The target is a group-specific protein from Bacillaceae.

Target sequence: MKFYVASSFKNIPMVRAVTESLRAAGHRLTYDWTQNERASTAKDLERIGQDEKRAILEADVVIVLLPGGKGTHVELGIALAWEKSIYLYSKVPLSLNDSTTFYHLPEIRHITGGLDEFLLLINNHYTYQEASYEQH

Starting nanobody, numbered sequentially along the chain: QVQLVESGGGLVQAGGSLRLSCTASGRTFSLAATAWFRQAPGKEREFLATVVLDDDSTYYMDSVKGRFTISRDKGKNTVYLQMDSLKPEDTAVYYCTAGEADSNYWDYWGQGTQVTVSS

Here is the predicted structure of the unmutated complex.
């Protein structure tokens, strides 16, 4: 399957770990914002924004790794509006102070707990659909 | 604004070691993470490793895992890249980068420092 990872720079190690695990299982990342080059002009920012928007549209699943930043929540909104399959992951249960109303929409699949168990769940769900065609 | 300055590059024999430094100045309180990239001649930039400034958590790409180590001196606003067991294919310009939590790109880049590993 094709996937997009939404998170913040505070979560880069987790973003990389999720990305590499899913790619090793034969899934395809639609856009790797963790490797974006510098953006020194408004045109650069526009290009990055268009690429991210397109990548969310292309994705079969959007994976949100909490805690997120402002950009993460924009990406969640785009994914919700385009009715993408959404997983919302956190290591620990969310307190109300760490939550927003959109996290609680019934179309979002909440996963709390160990990252390895989360990745196993994702890989098992999608393995029958795409495992024979994807290598990274 | 934040400025990043790399130092510590140079010529080294294969199997040798170098330590790169990246010193940040300016409004460094806004930074969430730093990372190292490299670019070899005729190749695209390659992400190598990152450290998160809140909790010192790290990630290393497989190509450098076990050979390269990130460390920090918080008192000097400095991040280091210790490079051991260097190979000729590690020859590149090495860039220090930093990103703010809400960014979708690395906000700040240093000028780069050359590392040359002779066989």
């Amino acid at each position: 399957m094709k996937f997009y990872v939404a998170s913040s720079f505070k979560n880069i190690p987790m973003v990389r770990a999720v990305t590499e695990s899913l790619r090793a299982a034969g899934h395809r990342l639609t856009y790797d914002w963790t490797q974006n080059e510098r953006a020194s002009t408004a045109k650069d920012l526009e290009r990055i924004g268009q690429d991210e928007k397109r990548a969310i549209l292309e994705a079969d699943v959007v994976i949100v790794l909490l805690p997120g930043g402002k950009g993460t929540h924009v990406e969640l909104g785009i994914a919700l509006a385009w009715e993408k399959s959404i997983y919302l992951y956190s290591k620990v249960p969310l307190s109300l102070n760490d939550s927003t109303t959109f996290y609680h929409l019934p179309e979002i699949r909440h996963i709390t707990g160990g990252l390895d168990e989360f990745l196993l769940l994702i890989n098992n769900h999608y393995t029958y659909q795409e495992a024979s065609y994807e290598q990274h | 604004q934040v400025q990043l300055v790399e130092s510590g590059g140079g010529l080294v024999q294969a199997g040798g070691s170098l330590r790169l430094s990246c010193t940040a100045s300016g409004r460094t309180f806004s930074l969430a993470a730093t990372a190292w990239f490299r670019q070899a001649p005729g190749k695209e930039r390659e992400f190598l490793a990152t450290v998160v400034l809140d909790d010192d958590s790290t990630y290393y790409m497989d190509s450098v895992k076990g050979r390269f180590t990130i460390s920090r001196d918080k008192g000097k606003n400095t991040v280091y890249l210790q490079m051991d067991s260097l190979k000729p294919e590690d020859t590149a310009v090495y860039y220090c980068t930093a990103g703010e939590a809400d960014s979708n790109y690395w906000d700040y880049w240093g000028q780069g420092t050359q590392v040359t590993v002779s066989s």

All structures and effects on binding described here are predicted by computation, and none has been measured in a laboratory.

## Trial 1: D102R

The D102R mutation in the binder's CDR3 decreases predicted affinity. D102 rests against the target's K70 and hydrogen-bonds to its backbone. Arginine puts a longer, positive side chain beside that lysine, which may be unfavorable, though the variant has no reliable pose in which to check this. The starting sequence remains the working design.

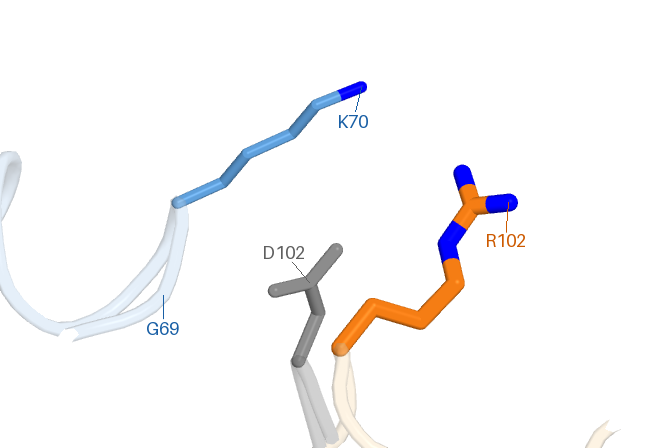
D102R beside the target's G69 and K70, with the old side chain in gray, the new one in orange and target residues in blue. Here and below, any dashes link polar atoms that lie close in one sampled model; some don't hold up in repeat predictions, and the text doesn't count them.

## Trial 2: W106Y

With W106Y, also in CDR3, predicted affinity decreases. The tryptophan packs against the target's F9 and I12 and hydrogen-bonds to the backbone of its T34. Tyrosine is smaller and places its hydrogen-bond donor differently, so it probably cannot do both jobs. Its own placement is uncertain, and W106 stays.

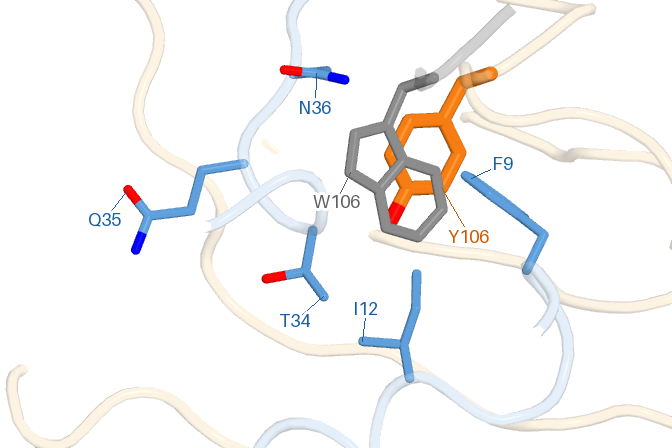
W106Y with the target's F9, I12, T34, Q35 and N36.

## Trial 3: Y105V

Y105V in CDR3 leaves predicted affinity about the same. The tyrosine lies against the target's N36, A39, L45 and I48, and valine keeps all of these but N36. Elsewhere, binder Y59 loses contact with target A17, and binder A101 loses its backbone hydrogen bond to target F9. A small hydrophobic side chain seems adequate here while it still reaches L45 and I48, but the mutation is not carried forward.

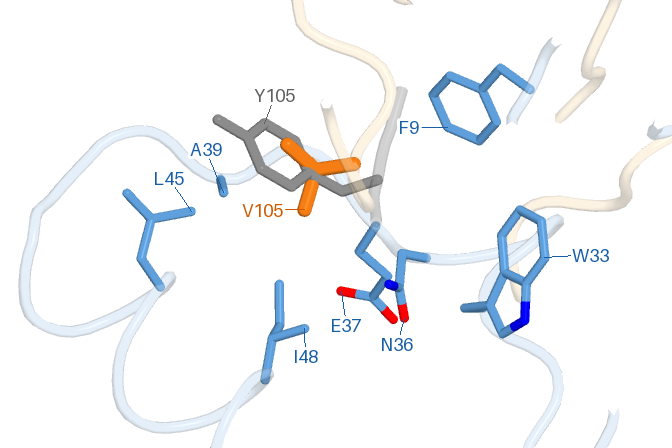
Y105V among target residues including N36, A39, L45 and I48.

## Trial 4: Y59K

Mutating CDR2's Y59 to lysine decreases predicted affinity sharply. The tyrosine ring lies along a target helix, covering P13, R16 and A17. Lysine lacks that flat surface and would bring a positive charge near R16. Either could matter, but the variant cannot be placed with confidence. Y59 is retained.

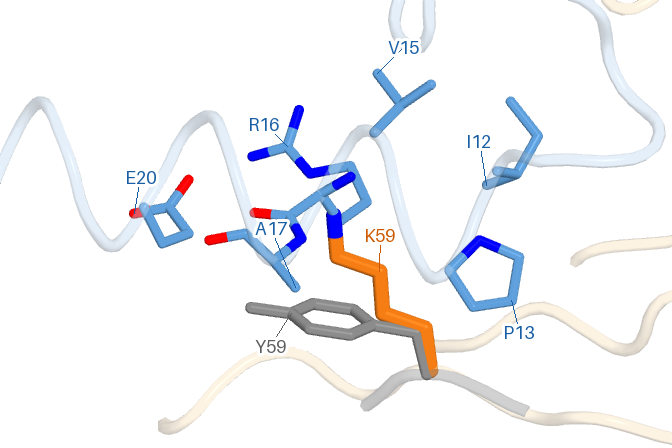
Y59K overlaid on the working design's pose, near the target's P13, R16, A17 and E20.

## Trial 5: V52T

V52T in CDR2 gives a large increase in predicted affinity. Valine touches the target's K10 and P13, whereas threonine touches only P13. New contacts appear around it: binder A32 meets target K10, binder S57 meets target P13, and binder Y59 extends to target E20.

Threonine keeps valine's branched shape but trades a methyl group for a hydroxyl. The gain may come from the neighboring residues settling more closely onto the target. T52 enters the working design.

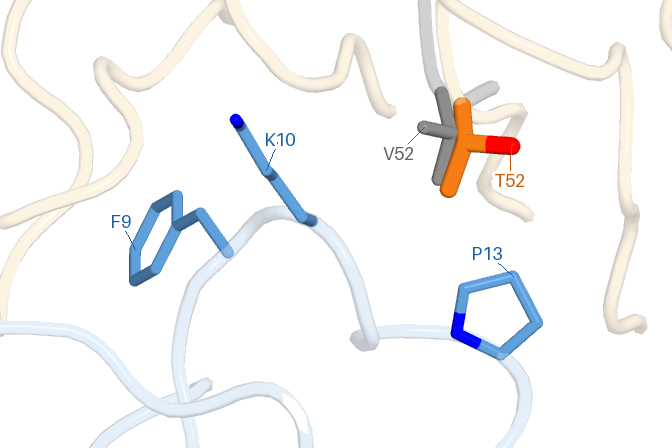
V52T next to the target's F9, K10 and P13.

## Trial 6: N104D

Predicted affinity increases with N104D in CDR3. The asparagine hydrogen-bonds to the target's E52, packs against it, and uses its own backbone to bond to target N36. Aspartate keeps the packing and the backbone bond, but loses the hydrogen bond to E52 and sets a negative charge beside that glutamate. This would normally be a cost, so the contacts do not explain the gain. D104 is carried forward.

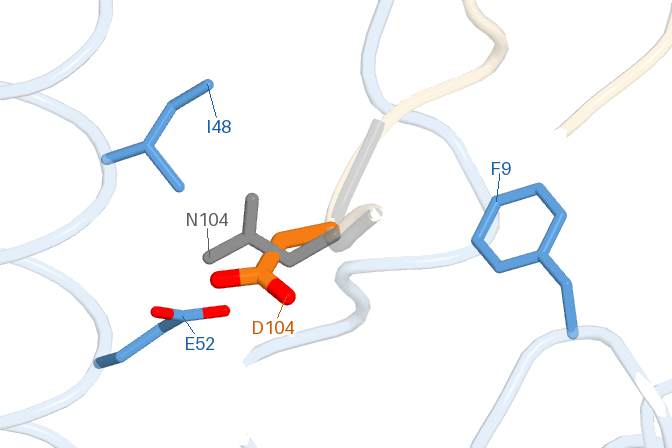
N104D with the target's F9, I48 and E52.

## Trial 7: F29S

The CDR1 mutation F29S makes no appreciable difference to predicted affinity. Neither phenylalanine nor serine forms a lasting contact with the target, which fits a position outside the interface. The working design keeps F29.

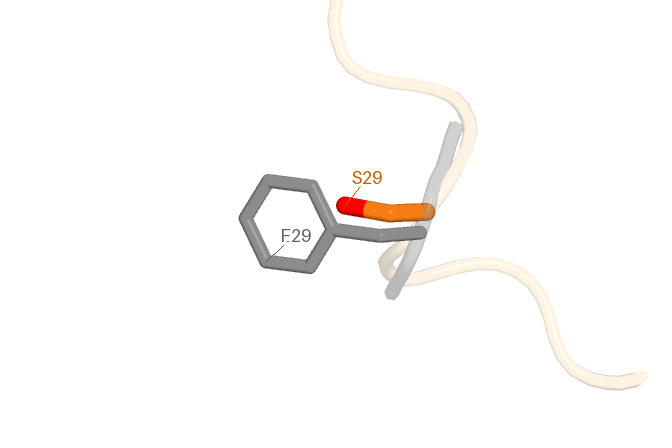
F29S, with no target residue near enough to be shown.

## Trial 8: Y105E

Predicted affinity decreases steeply when Y105 becomes glutamate. In the working design, the tyrosine contacts the target's N36, R38, A39, L45 and I48. Glutamate keeps the loop residues N36, R38 and A39 and adds E37, but loses the helix residues L45 and I48. A carboxylate is a poor partner for those hydrocarbon side chains, and losing them is a likely cause, since valine kept both and was tolerated. Y105 stays.

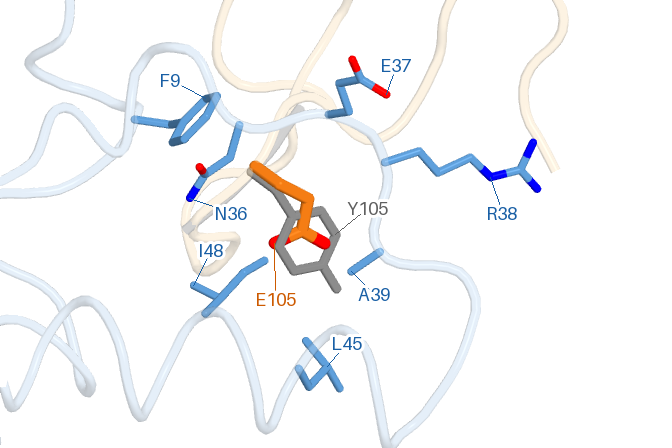
Y105E beside the target's N36, E37, R38, A39, L45 and I48.

## Trial 9: G99A and S103T

Together, the CDR3 mutations G99A and S103T increase predicted affinity. Glycine at 99 only grazes the target's F9, while alanine's methyl group packs against it. At 103, serine and threonine alike make only marginal contact with F9. Closer packing around that ring is a plausible explanation, but neither mutation is tested alone, so the gain belongs to the pair. Both join the working design.

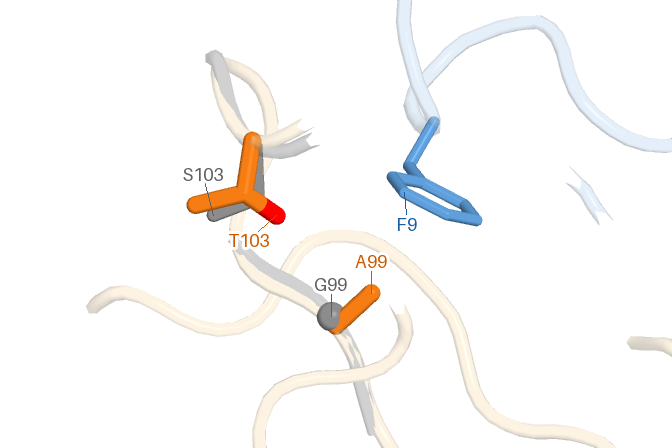
G99A and S103T with the target's F9.

## Trial 10: Y59W

With Y59W, predicted affinity is essentially unchanged. Tryptophan covers the same target residues as tyrosine: P13, R16, A17 and E20. In the binder's framework, F47 gains contacts with target I12, T34 and Q35, while M61 loses target E20. Either aromatic ring appears to suit this helix face, and the working design keeps tyrosine.

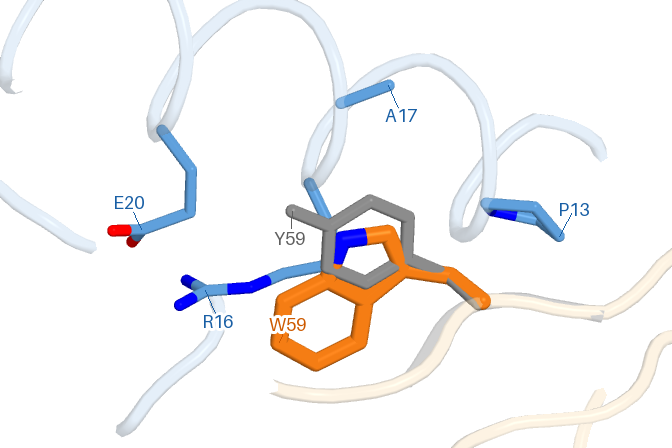
Y59W against the target's P13, R16, A17 and E20.

## Trial 11: F29S and T58V

Combining F29S in CDR1 with T58V in CDR2 holds predicted affinity roughly level. Position 29 again has no stable contact with the target, and position 58 only brushes target P13, whether it is threonine or valine. Neither mutation is adopted.

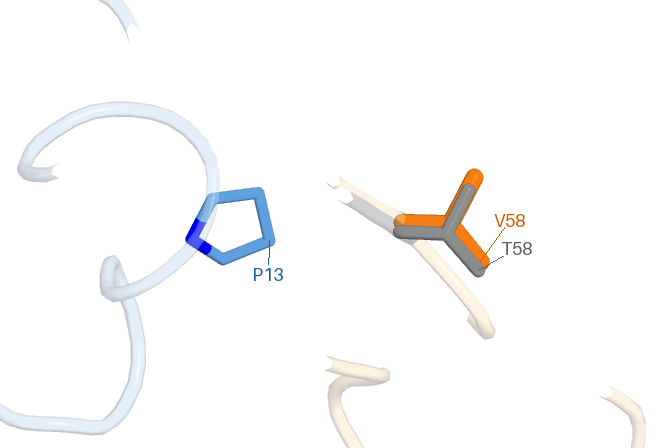
T58V near the target's P13.

## Trial 12: T58V

On its own, T58V has little effect on predicted affinity. Both side chains sit at the fringe of the target's P13, so exchanging a hydroxyl for a methyl group changes little at the interface. With F29S also neutral alone, the previous result is unlikely to hide opposing effects. T58 remains.

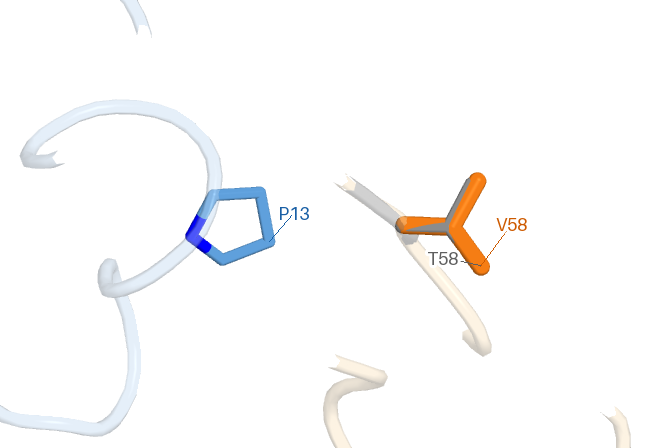
The single mutation T58V and the target's P13.

## Trial 13: A99R and D102A

A large decrease in predicted affinity follows the CDR3 pair A99R and D102A. In the working design, A99 packs against the target's F9, and D102 lightly touches target G69 and K70. Arginine may be too bulky for the space beside F9, and alanine removes a negative charge near K70. The variant's pose is unreliable and the two effects cannot be separated, so both explanations are tentative. The pair is dropped.

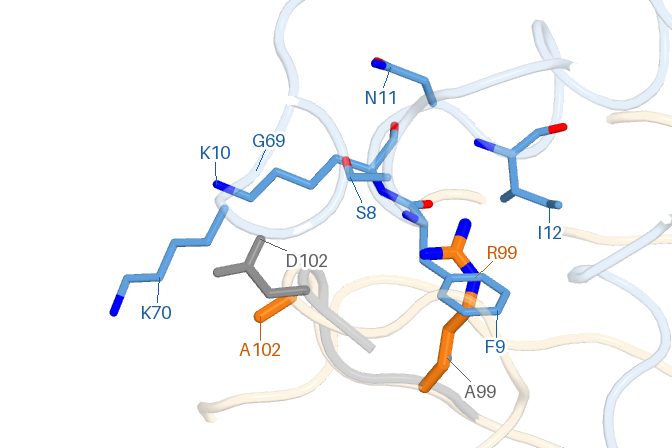
A99R and D102A overlaid on the working design's pose, with target residues including F9, K10, G69 and K70.

## Trial 14: Y59Q

Y59Q decreases predicted affinity substantially. It removes the ring that spans the target's P13, R16, A17 and E20, and no dependable pose emerges for the variant. Glutamine is uncharged, so the similar result with lysine is probably not due to charge alone. Since tryptophan is tolerated, the likelier requirement is a broad aromatic face. Y59 stays.

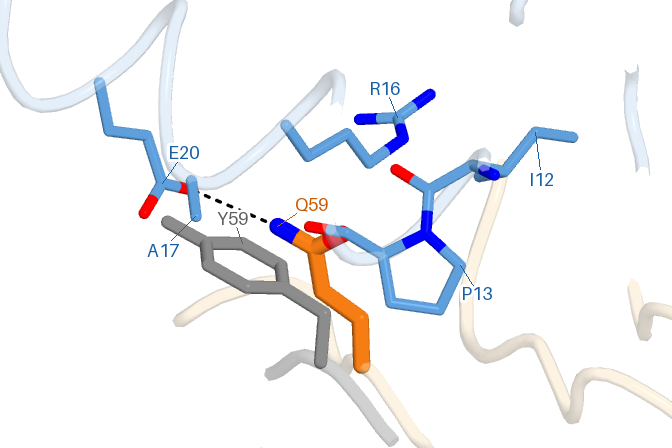
Y59Q near the target's I12, P13, R16, A17 and E20.

## Trial 15: Y105I

For Y105I, predicted affinity decreases by a wide margin. The tyrosine now contacts the target's N36, R38, A39 and L45. Isoleucine keeps the loop contacts but loses L45, while binder W109 gains a contact with target R38.

Hydrophobicity alone is evidently not enough. Isoleucine and glutamate both lose L45, whereas valine keeps it, which suggests that this contact matters. The contacts do not show why the smaller valine manages this, though it was tested before the mutations at 52, 99, 103 and 104. Y105 is retained.

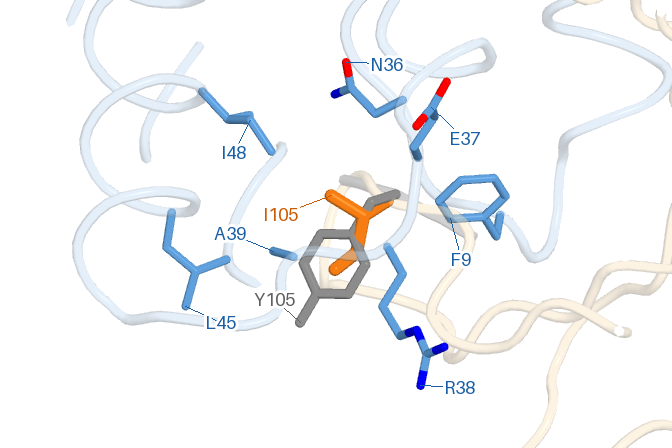
Y105I with the target's N36, R38, A39, L45 and I48.

## The final design

The best design overall is the one from trial 9, carrying V52T, G99A, S103T and N104D. Its predicted affinity is far higher than that of the starting nanobody, and its interface is modelled with confidence.

Final sequence: QVQLVESGGGLVQAGGSLRLSCTASGRTFSLAATAWFRQAPGKEREFLATVTLDDDSTYYMDSVKGRFTISRDKGKNTVYLQMDSLKPEDTAVYYCTAAEADTDYWDYWGQGTQVTVSS

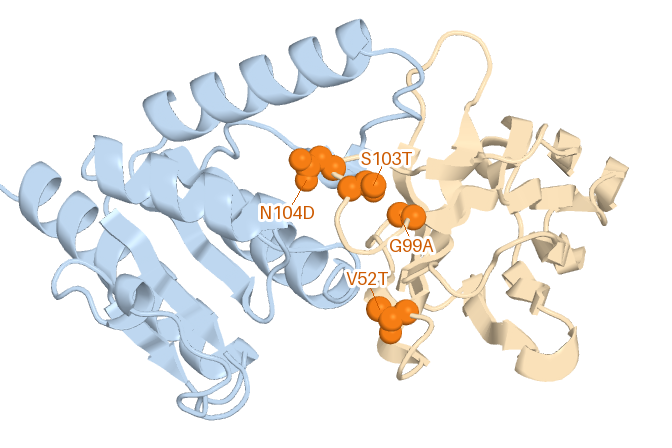
The final complex, with the target in pale blue, the binder in pale orange and the side chains that differ from the start as orange spheres.

## What the target wants from a binder

Along the target helix from P13 to E20, the predictions favor an aromatic residue, tyrosine or tryptophan, at binder position 59. They also favor threonine over valine at binder position 52, next to target P13.

Around the target's F9, they favor keeping binder W106, which combines hydrophobic packing with hydrogen bonds to the target backbone, and pairing a small A99 with T103. Binder A32 and A101 also contact F9, and the framework's R45 forms a salt bridge with target E37, though none of these is varied. Binder position 105 appears to need a side chain that reaches target L45, with tyrosine the safest choice. Aspartate is preferred to asparagine at binder position 104, despite the nearby target E52 and E75.

The binder substitutions to avoid, according to the predictions, are lysine or glutamine at 59, glutamate or isoleucine at 105, tyrosine at 106, arginine at 102, and A99R combined with D102A. The changes tried at 29 and 58 offer no predicted benefit.